The target is the armadillo repeat protein deleted in velo-cardio-facial syndrome homolog, from Actinopteri.

Target sequence: MVMLGSSQWSNYIRATVRKEKGLPILVELLRSDSDKVVRAVSIALRNLSIDRRNKDLIGSYAMRDLVSNLPSGQQRPAKNLEEDTVVAILNTIHEIVTDSSENARSLAQAQAIEKLVAINRTSQSARETKAASHVLQTVWSYKELRNALTKDGWNKSHFQPTATVTPKATKNGKPGYDDTPSP

Starting minibinder: MTKKEKLIKKVEETADSPEAAKENADDISDLLDSLDKEDIDDAIYSILQLIGDGGNPILFEIFIKWLKKRL

Predicted starting complex, target first:
Amino acid sequence: MVMLGSSQWSNYIRATVRKEKGLPILVELLRSDSDKVVRAVSIALRNLSIDRRNKDLIGSYAMRDLVSNLPSGQQRPAKNLEEDTVVAILNTIHEIVTDSSENARSLAQAQAIEKLVAINRTSQSARETKAASHVLQTVWSYKELRNALTKDGWNKSHFQPTATVTPKATKNGKPGYDDTPSP
Amino acid sequence: MTKKEKLIKKVEETADSPEAAKENADDISDLLDSLDKEDIDDAIYSILQLIGDGGNPILFEIFIKWLKKRL
Repeated sequence: MVMLGSSQWSNYIRATVRKEKGLPILVELLRSDSDKVVRAVSIALRNLSIDRRNKDLIGSYAMRDLVSNLPSGQQRPAKNLEEDTVVAILNTIHEIVTDSSENARSLAQAQAIEKLVAINRTSQSARETKAASHVLQTVWSYKELRNALTKDGWNKSHFQPTATVTPKATKNGKPGYDDTPSP
Repeated sequence: MTKKEKLIKKVEETADSPEAAKENADDISDLLDSLDKEDIDDAIYSILQLIGDGGNPILFEIFIKWLKKRL
């Protein structure tokens, strides 16, 4: 999020959230039955996690709830989360683990890798697969996590974008995306 | 104007001006307390989006205080 005066306003909001104990309250909104509320609070947590201290706290408070909202693999859960909301959750997870191998470790410990790999490989949404692969690539970029990930049965190919789908008119409408994101 | 529309307008004015936030704090709290359940979810969505777009810290304080009462 890049906004006019964003670092000025964001620093004050970040401090206000800590002083008012707002982070746990916002995290509770991840458990809402409303797709709209879950999407909005996921985006808010992403913006708050730009601050390093908040990033650490959000990784501690919110990771389990963020992961629990993700689809469980074979097909989308009956919880009715829309594509925009799943993407928002994934982008928020990505921000939380960016520049934090500790939060990436917590993500793995929350049993997220299986869900992320399933989304990357089987989601019919190109936006979801792209967002999941960014998280996976960032997790794999932390060399200190690779031994634990390998011990759990994962290898490098699980953390890469799924094979390119040719951008011709495909019957399921997924765009092919073969570009590997830069760090 | 509906209560929800009136609330969103007040929130937008507050997001643009810290001085307006001080003047509107009680009105925003009163409007939030007056909403029915469906409108509350829409209000939460709108307020959180403004915060996510780098919104006014005073608006966040009002919102969090209200949420604490409710939760």

Every structure and binding outcome here is a computer prediction, not a laboratory measurement.

## Round 1

Problem: Is the I44L, L48A and L67F variant predicted to hold onto the target as well as the starting design?

Solution: No, it is predicted to hold on far less well. In the starting binder, Ile44 rests on target Leu29 and Val37, Leu48 on target Ala40 and Val41, and Leu67 on target Ile25. The variant cannot be placed reliably. Shrinking Leu48 may leave a gap in this hydrophobic patch, though any of the three changes could contribute. The starting design remains the reference, the one to beat.

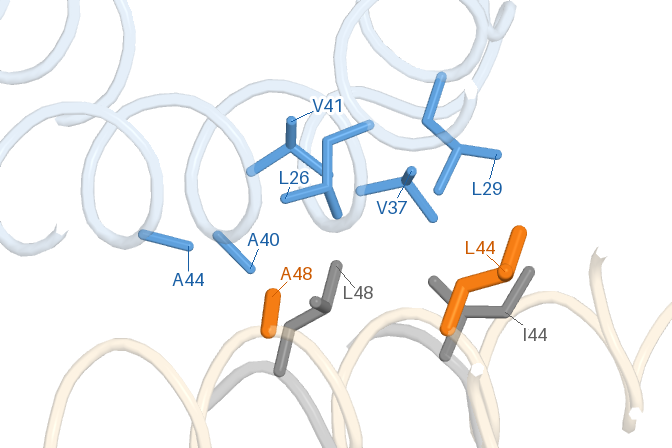
L48A and I44L, with old side chains in gray and new ones in orange, beside target Leu29, Val37, Ala40 and Val41 in blue. Dashes in these pictures mark polar contacts in a single prediction; only those that persist from model to model count as bonds in the text.

## Round 2

Problem: Would D42A and L67K leave the modelled binder binding any differently from the reference?

Solution: Yes, it is expected to bind more weakly. Binder Asp42 forms a salt bridge with target Lys36, which alanine cannot replace. Binder Lys67 still reaches target Ile25, but brings a charge to a greasy surface, and binder Ile64 loses target Leu26. Either change could be costly, and neither is kept.

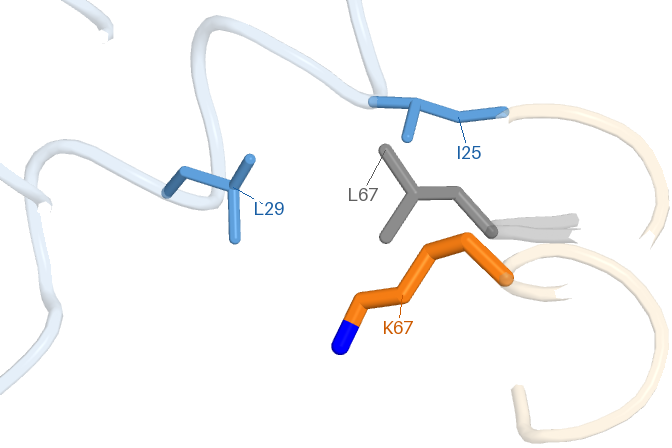
L67K beside target Ile25 and Leu29.

## Round 3

Problem: Is predicted binding lower or higher after E61K and K68R?

Solution: Much higher. Binder Glu61 hydrogen-bonds to target Tyr12 and touches Thr16, whereas Lys61 lies against target Glu20, where a positive charge plausibly fits well. Binder Arg68 gives up lysine's salt bridge to target Glu20 and contact with Ile25, but hydrogen-bonds to the backbone of both Glu20 and Lys21, where lysine reaches only the first.

Elsewhere, binder Lys37 gains a salt bridge to target Asp33, while binder Leu48 and Ile64 pick up target Trp9 and Ile25, respectively. Both changes go into the new reference.

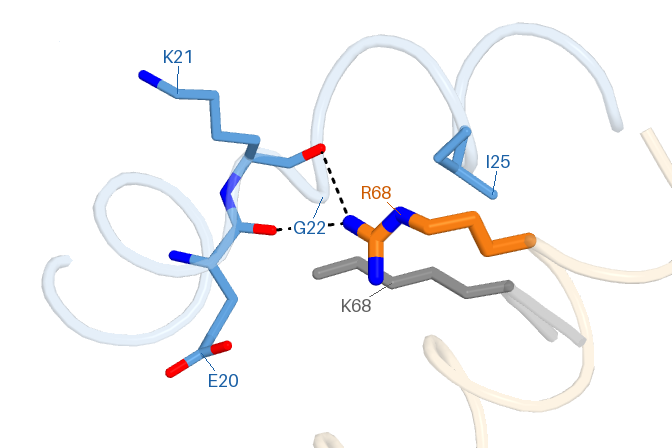
K68R beside target Glu20, Lys21, Gly22 and Ile25.

## Round 4

Problem: Would D41R, L48V and L67M be expected to hurt how the binder sticks?

Solution: Yes, they are predicted to hurt badly. In the reference, binder Asp41 touches target Ser34 and Val37, Leu48 spans target Trp9, Ala40 and Val41, and Leu67 covers target Ile25 and Leu29. Arginine would remove a negative charge near target Asp33, yet no dependable bound arrangement emerges, so contacts cannot single out a cause. The reference stands.

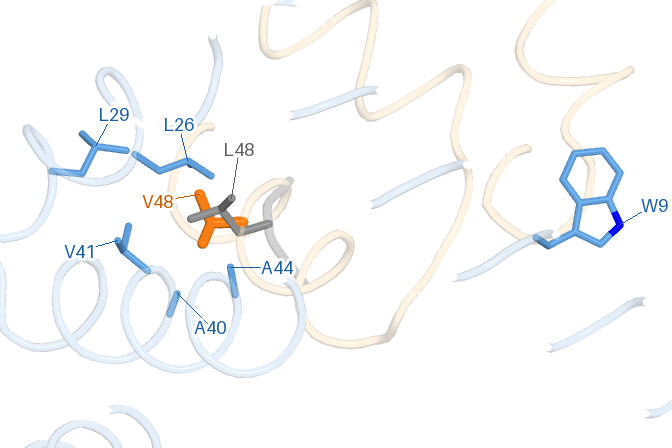
L48V among target Trp9, Ala40 and Val41.

## Round 5

Problem: Do Q49R and K61E impair predicted binding?

Solution: Yes, modelled binding is impaired. Binder position 49 makes no lasting contact as either residue. Restoring binder Glu61 recovers target Thr16 but puts a negative charge near target Glu20, and binder Leu48 loses target Trp9. Repulsion between the two glutamates is a likely explanation. The reference is unchanged.

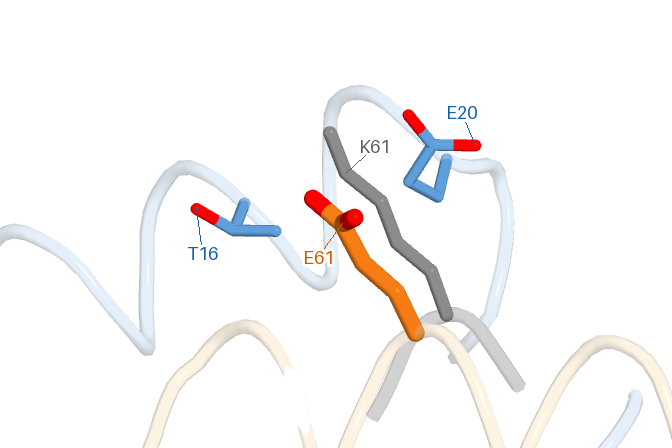
K61E beside target Thr16 and Glu20.

## Round 6

Problem: Do I64E and L71V leave predicted binding intact?

Solution: Yes, it comes out essentially untouched. Binder Ile64 sits on target Gly22, Ile25 and Leu26, while Glu64 loses those contacts and lies near the like-charged target Glu20. Shortening binder Leu71 keeps target Ile25 but drops Glu28. The contacts do not explain why this costs so little. Neither change is carried forward.

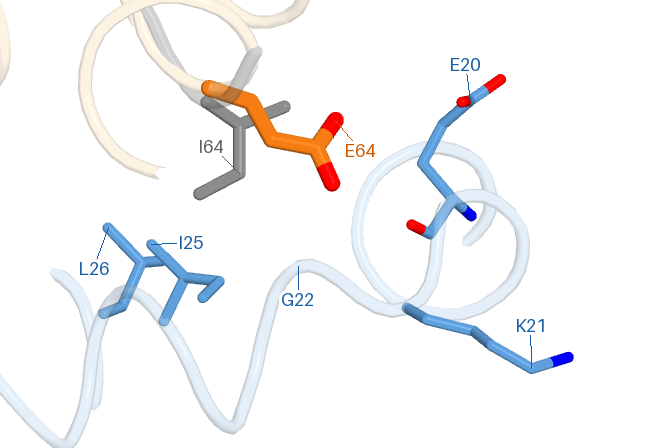
I64E beside target Glu20, Gly22, Ile25 and Leu26.

## Round 7

Problem: Is the L48Y and F60K variant expected to hold on as well as the reference?

Solution: No, its predicted hold is far weaker. Binder Leu48 normally nestles against target Trp9, Ala40 and Val41, and binder Phe60 against target Val17 and Leu26. The variant finds no convincing position on the target. A bulky tyrosine and a charged lysine probably suit these nonpolar surfaces poorly, and both are dropped.

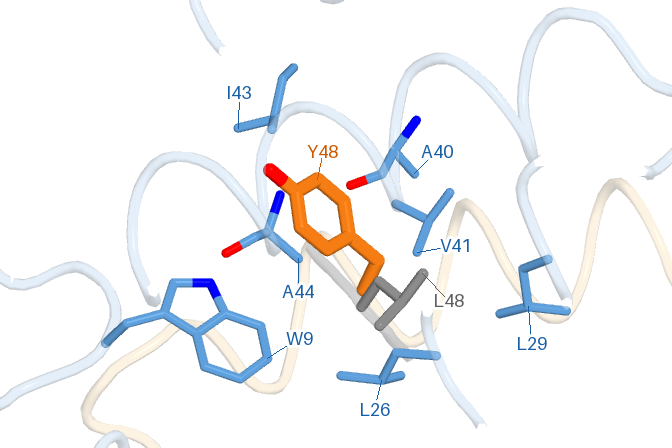
L48Y, with the variant overlaid on the reference pose, near target Trp9, Leu29, Ala40 and Val41.

## Round 8

Problem: Would K37S and D53G make any difference to computed binding?

Solution: No, essentially none. Serine removes the salt bridge from binder Lys37 to target Asp33, which suggests that this pairing is dispensable. Binder position 53 only grazes the target, at Ser7 and Gln8 before the change and at Met3 and Gln8 after it. The reference stays.

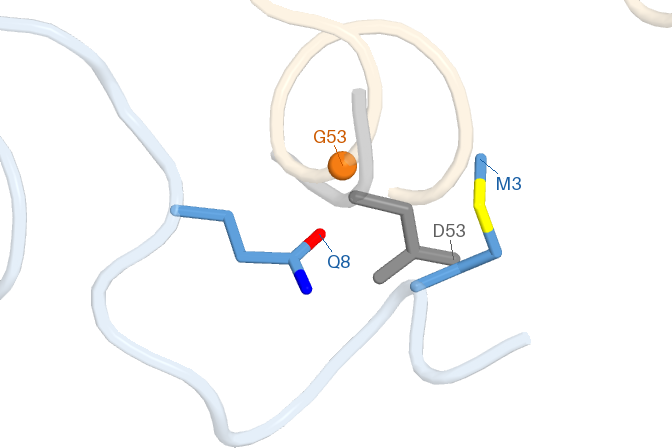
D53G near target Met3 and Gln8.

## Round 9

Problem: Is modelled binding lower or higher after L67W and R68H?

Solution: Much lower. Binder Trp67 keeps leucine's contacts with target Ile25 and Leu29 and adds Glu28. Binder His68 touches target Ile25 but lacks arginine's hydrogen bonds to the backbone of Glu20 and Lys21. The binder shifts, and its Leu48 and Ile51 both leave target Trp9. Lost hydrogen bonds, added bulk or both may be responsible, and neither change is kept.

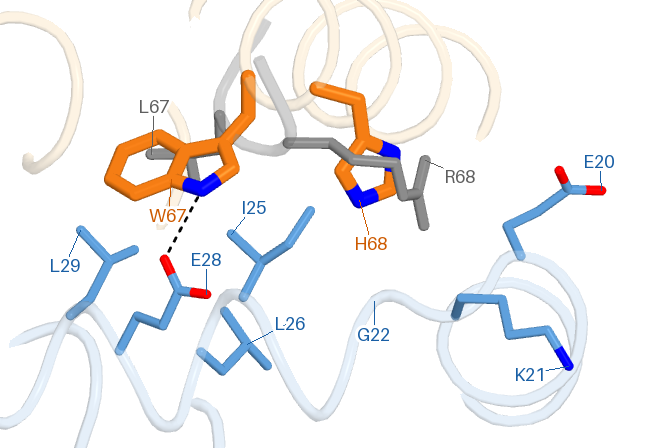
L67W and R68H beside target Glu20, Lys21, Ile25, Glu28 and Leu29.

## Round 10

Problem: Would I51Y and L67F hurt the binder's predicted grip?

Solution: Yes, they are expected to hurt a great deal. Binder Ile51 touches target Trp9 and Ile13, but tyrosine retains only Ile13. Binder Phe67 still meets target Ile25 and Leu29. The binder moves, however, separating its Leu48 from target Trp9 and its Leu71 from target Glu28. The larger rings may not fit the original arrangement. The reference stands.

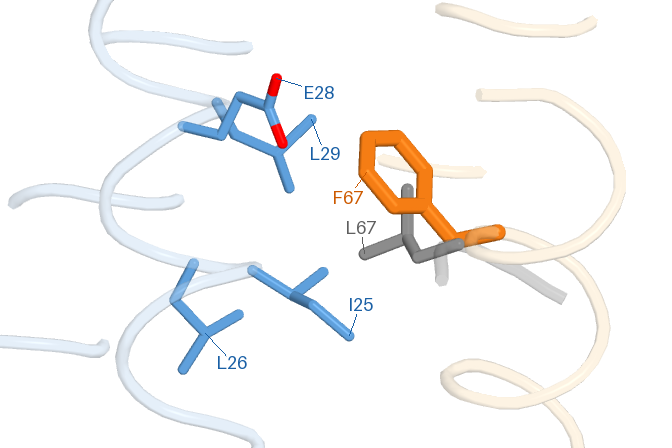
L67F beside target Ile25, Leu26, Glu28 and Leu29.

## Round 11

Problem: Do Y45F, I51K and D53S impair modelled binding?

Solution: Yes, binding is predicted to suffer. Binder Tyr45 leans on target Lys36 and Ala40, while phenylalanine keeps only Lys36. Binder Lys51 abandons isoleucine's contacts with target Trp9 and Ile13, and binder position 53 loses its faint touch. Binder Leu48 also leaves target Trp9, so poorer packing around that ring is one plausible cause. All three changes are discarded.

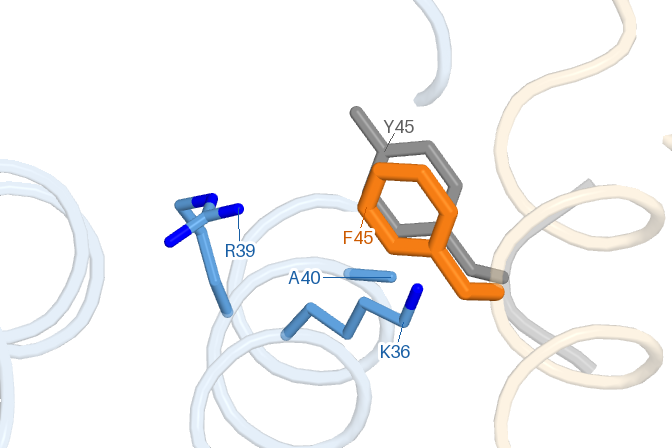
Y45F beside target Lys36, Arg39 and Ala40.

## Round 12

Problem: Do I47M, L48V and F60Q leave computed binding intact?

Solution: No, they are predicted to impair it severely. Binder position 47 has no stable contact either way. Binder Val48 keeps target Ala40 and Val41 but loses Trp9, and binder Gln60 touches target Ile13 in place of Val17 and Leu26. The binder settles differently, probably because a shorter side chain and a polar one cover the hydrophobic surface less well. None is kept.

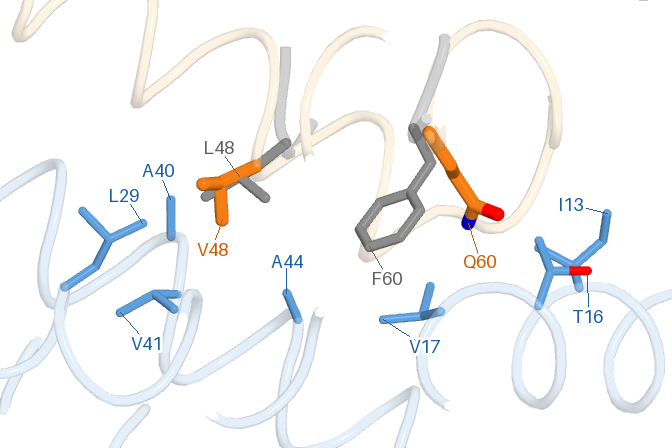
L48V and F60Q near target Ile13, Val17, Ala40 and Val41.

## Round 13

Problem: Does the modelled L48F and L71F variant still hold on as well as the reference?

Solution: No, it is predicted to hold on much less well. Binder Phe48 keeps target Ala40 and Val41 and adds Leu26, Leu29 and Ala44, but loses Trp9. Binder Phe71 keeps target Ile25 and trades Glu28 for Leu29. Meanwhile, binder Tyr45 and Ile51 lose target Ala40 and Trp9, respectively. The rings seem to gain contacts at their neighbors' expense, and the reference stays.

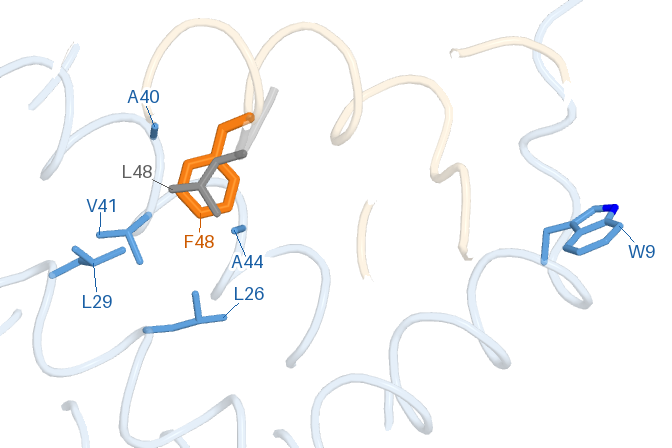
L48F among target Trp9, Leu26, Leu29, Ala40, Val41 and Ala44.

## Round 14

Problem: Would K10L, Q49R and I58E leave the modelled binder binding any differently?

Solution: Yes, it is expected to bind more strongly. None of the three original binder residues has a steady contact, and afterward only Arg49 brushes target Met3. The contacts do not explain the gain, and no single change can take the credit. All three enter the new reference.

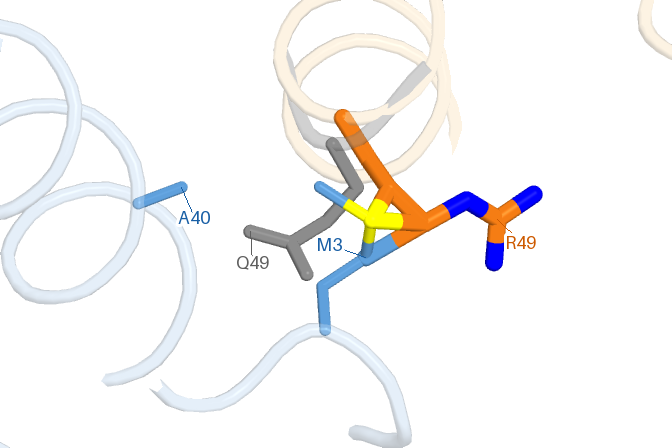
Q49R near target Met3 and Ala40.

## Round 15

Problem: Is predicted binding lower or higher after F63D and I64V?

Solution: Far lower. Binder Phe63 skims target Leu26 and Leu29, which aspartate does not. Binder Ile64 rests on target Gly22, Ile25 and Leu26, while valine only grazes Glu20, Gly22 and Ile25. The binder also shifts. Since position 64 tolerates glutamate in round 6, suspicion falls on F63D, which may disturb the binder's own packing. Both changes are dropped.

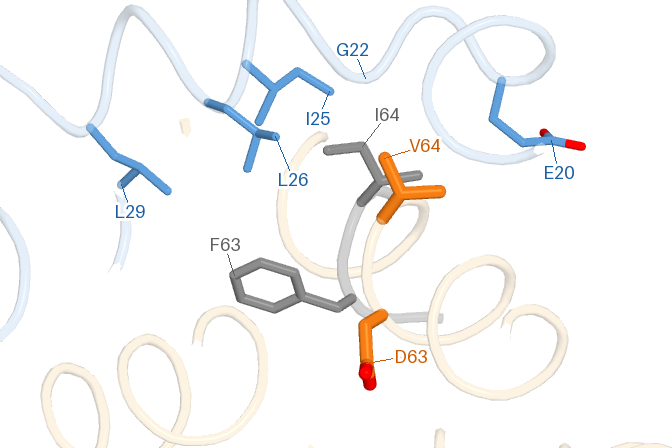
I64V and F63D near target Gly22, Ile25, Leu26 and Leu29.

## Round 16

Problem: Would D42N and L67K be expected to hurt how the binder sticks?

Solution: Yes, the predicted damage is large. Binder Asn42 replaces the salt bridge to target Lys36 with a hydrogen bond, while binder Lys67 still lies on target Ile25 and Leu29. Target Trp9 loses its contact with binder Leu48 and its backbone hydrogen bond to binder Gly52. As in round 2, the lost charge pair and the lysine on a nonpolar patch are both suspects. Neither change is kept.

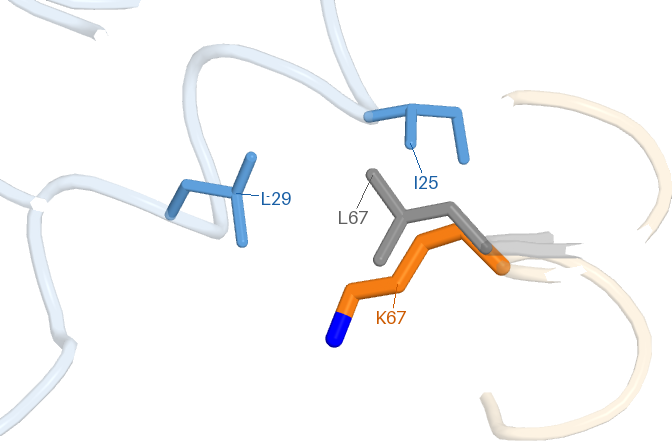
L67K next to target Ile25 and Leu29.

## What this target wants

The best design is the round 14 reference, which carries K10L, Q49R, I58E, E61K and K68R and is predicted to bind far better than the start.

Final sequence: MTKKEKLIKLVEETADSPEAAKENADDISDLLDSLDKEDIDDAIYSILRLIGDGGNPELFKIFIKWLRKRL

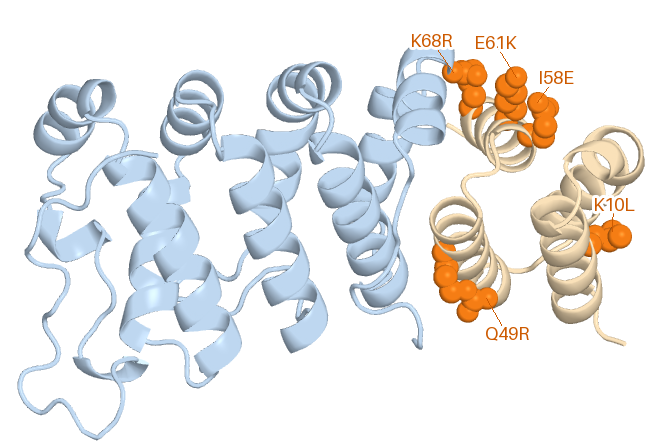
The whole final complex, with the target in pale blue, the binder in pale orange and side chains that differ from the start as orange spheres.

The predictions favor a closely fitted hydrophobic face on the binder's third and fourth helices. Leu48 covers target Trp9, Ala40 and Val41, and Ile51 covers target Trp9 and Ile13. Phe60 sits on target Ile13, Val17 and Leu26, and Leu67 on target Ile25 and Leu29. Many variants with weaker predicted binding lose the contact between binder Leu48 and target Trp9.

Around that face, the predictions favor complementary polar groups on the binder: Asp42 opposite target Lys36, Lys61 near target Glu20, and Arg68 reaching the backbone of target Glu20 and Lys21. Binder positions 37, 53, 64 and 71 each tolerate at least one substitution.

They argue against resizing binder Leu48, putting rings or charges at 51 or 67, making 60 or 63 polar, or removing the negative charge at 42. Because every round combines changes, these preferences are inferences from groups of changes, and none is established for a single position alone.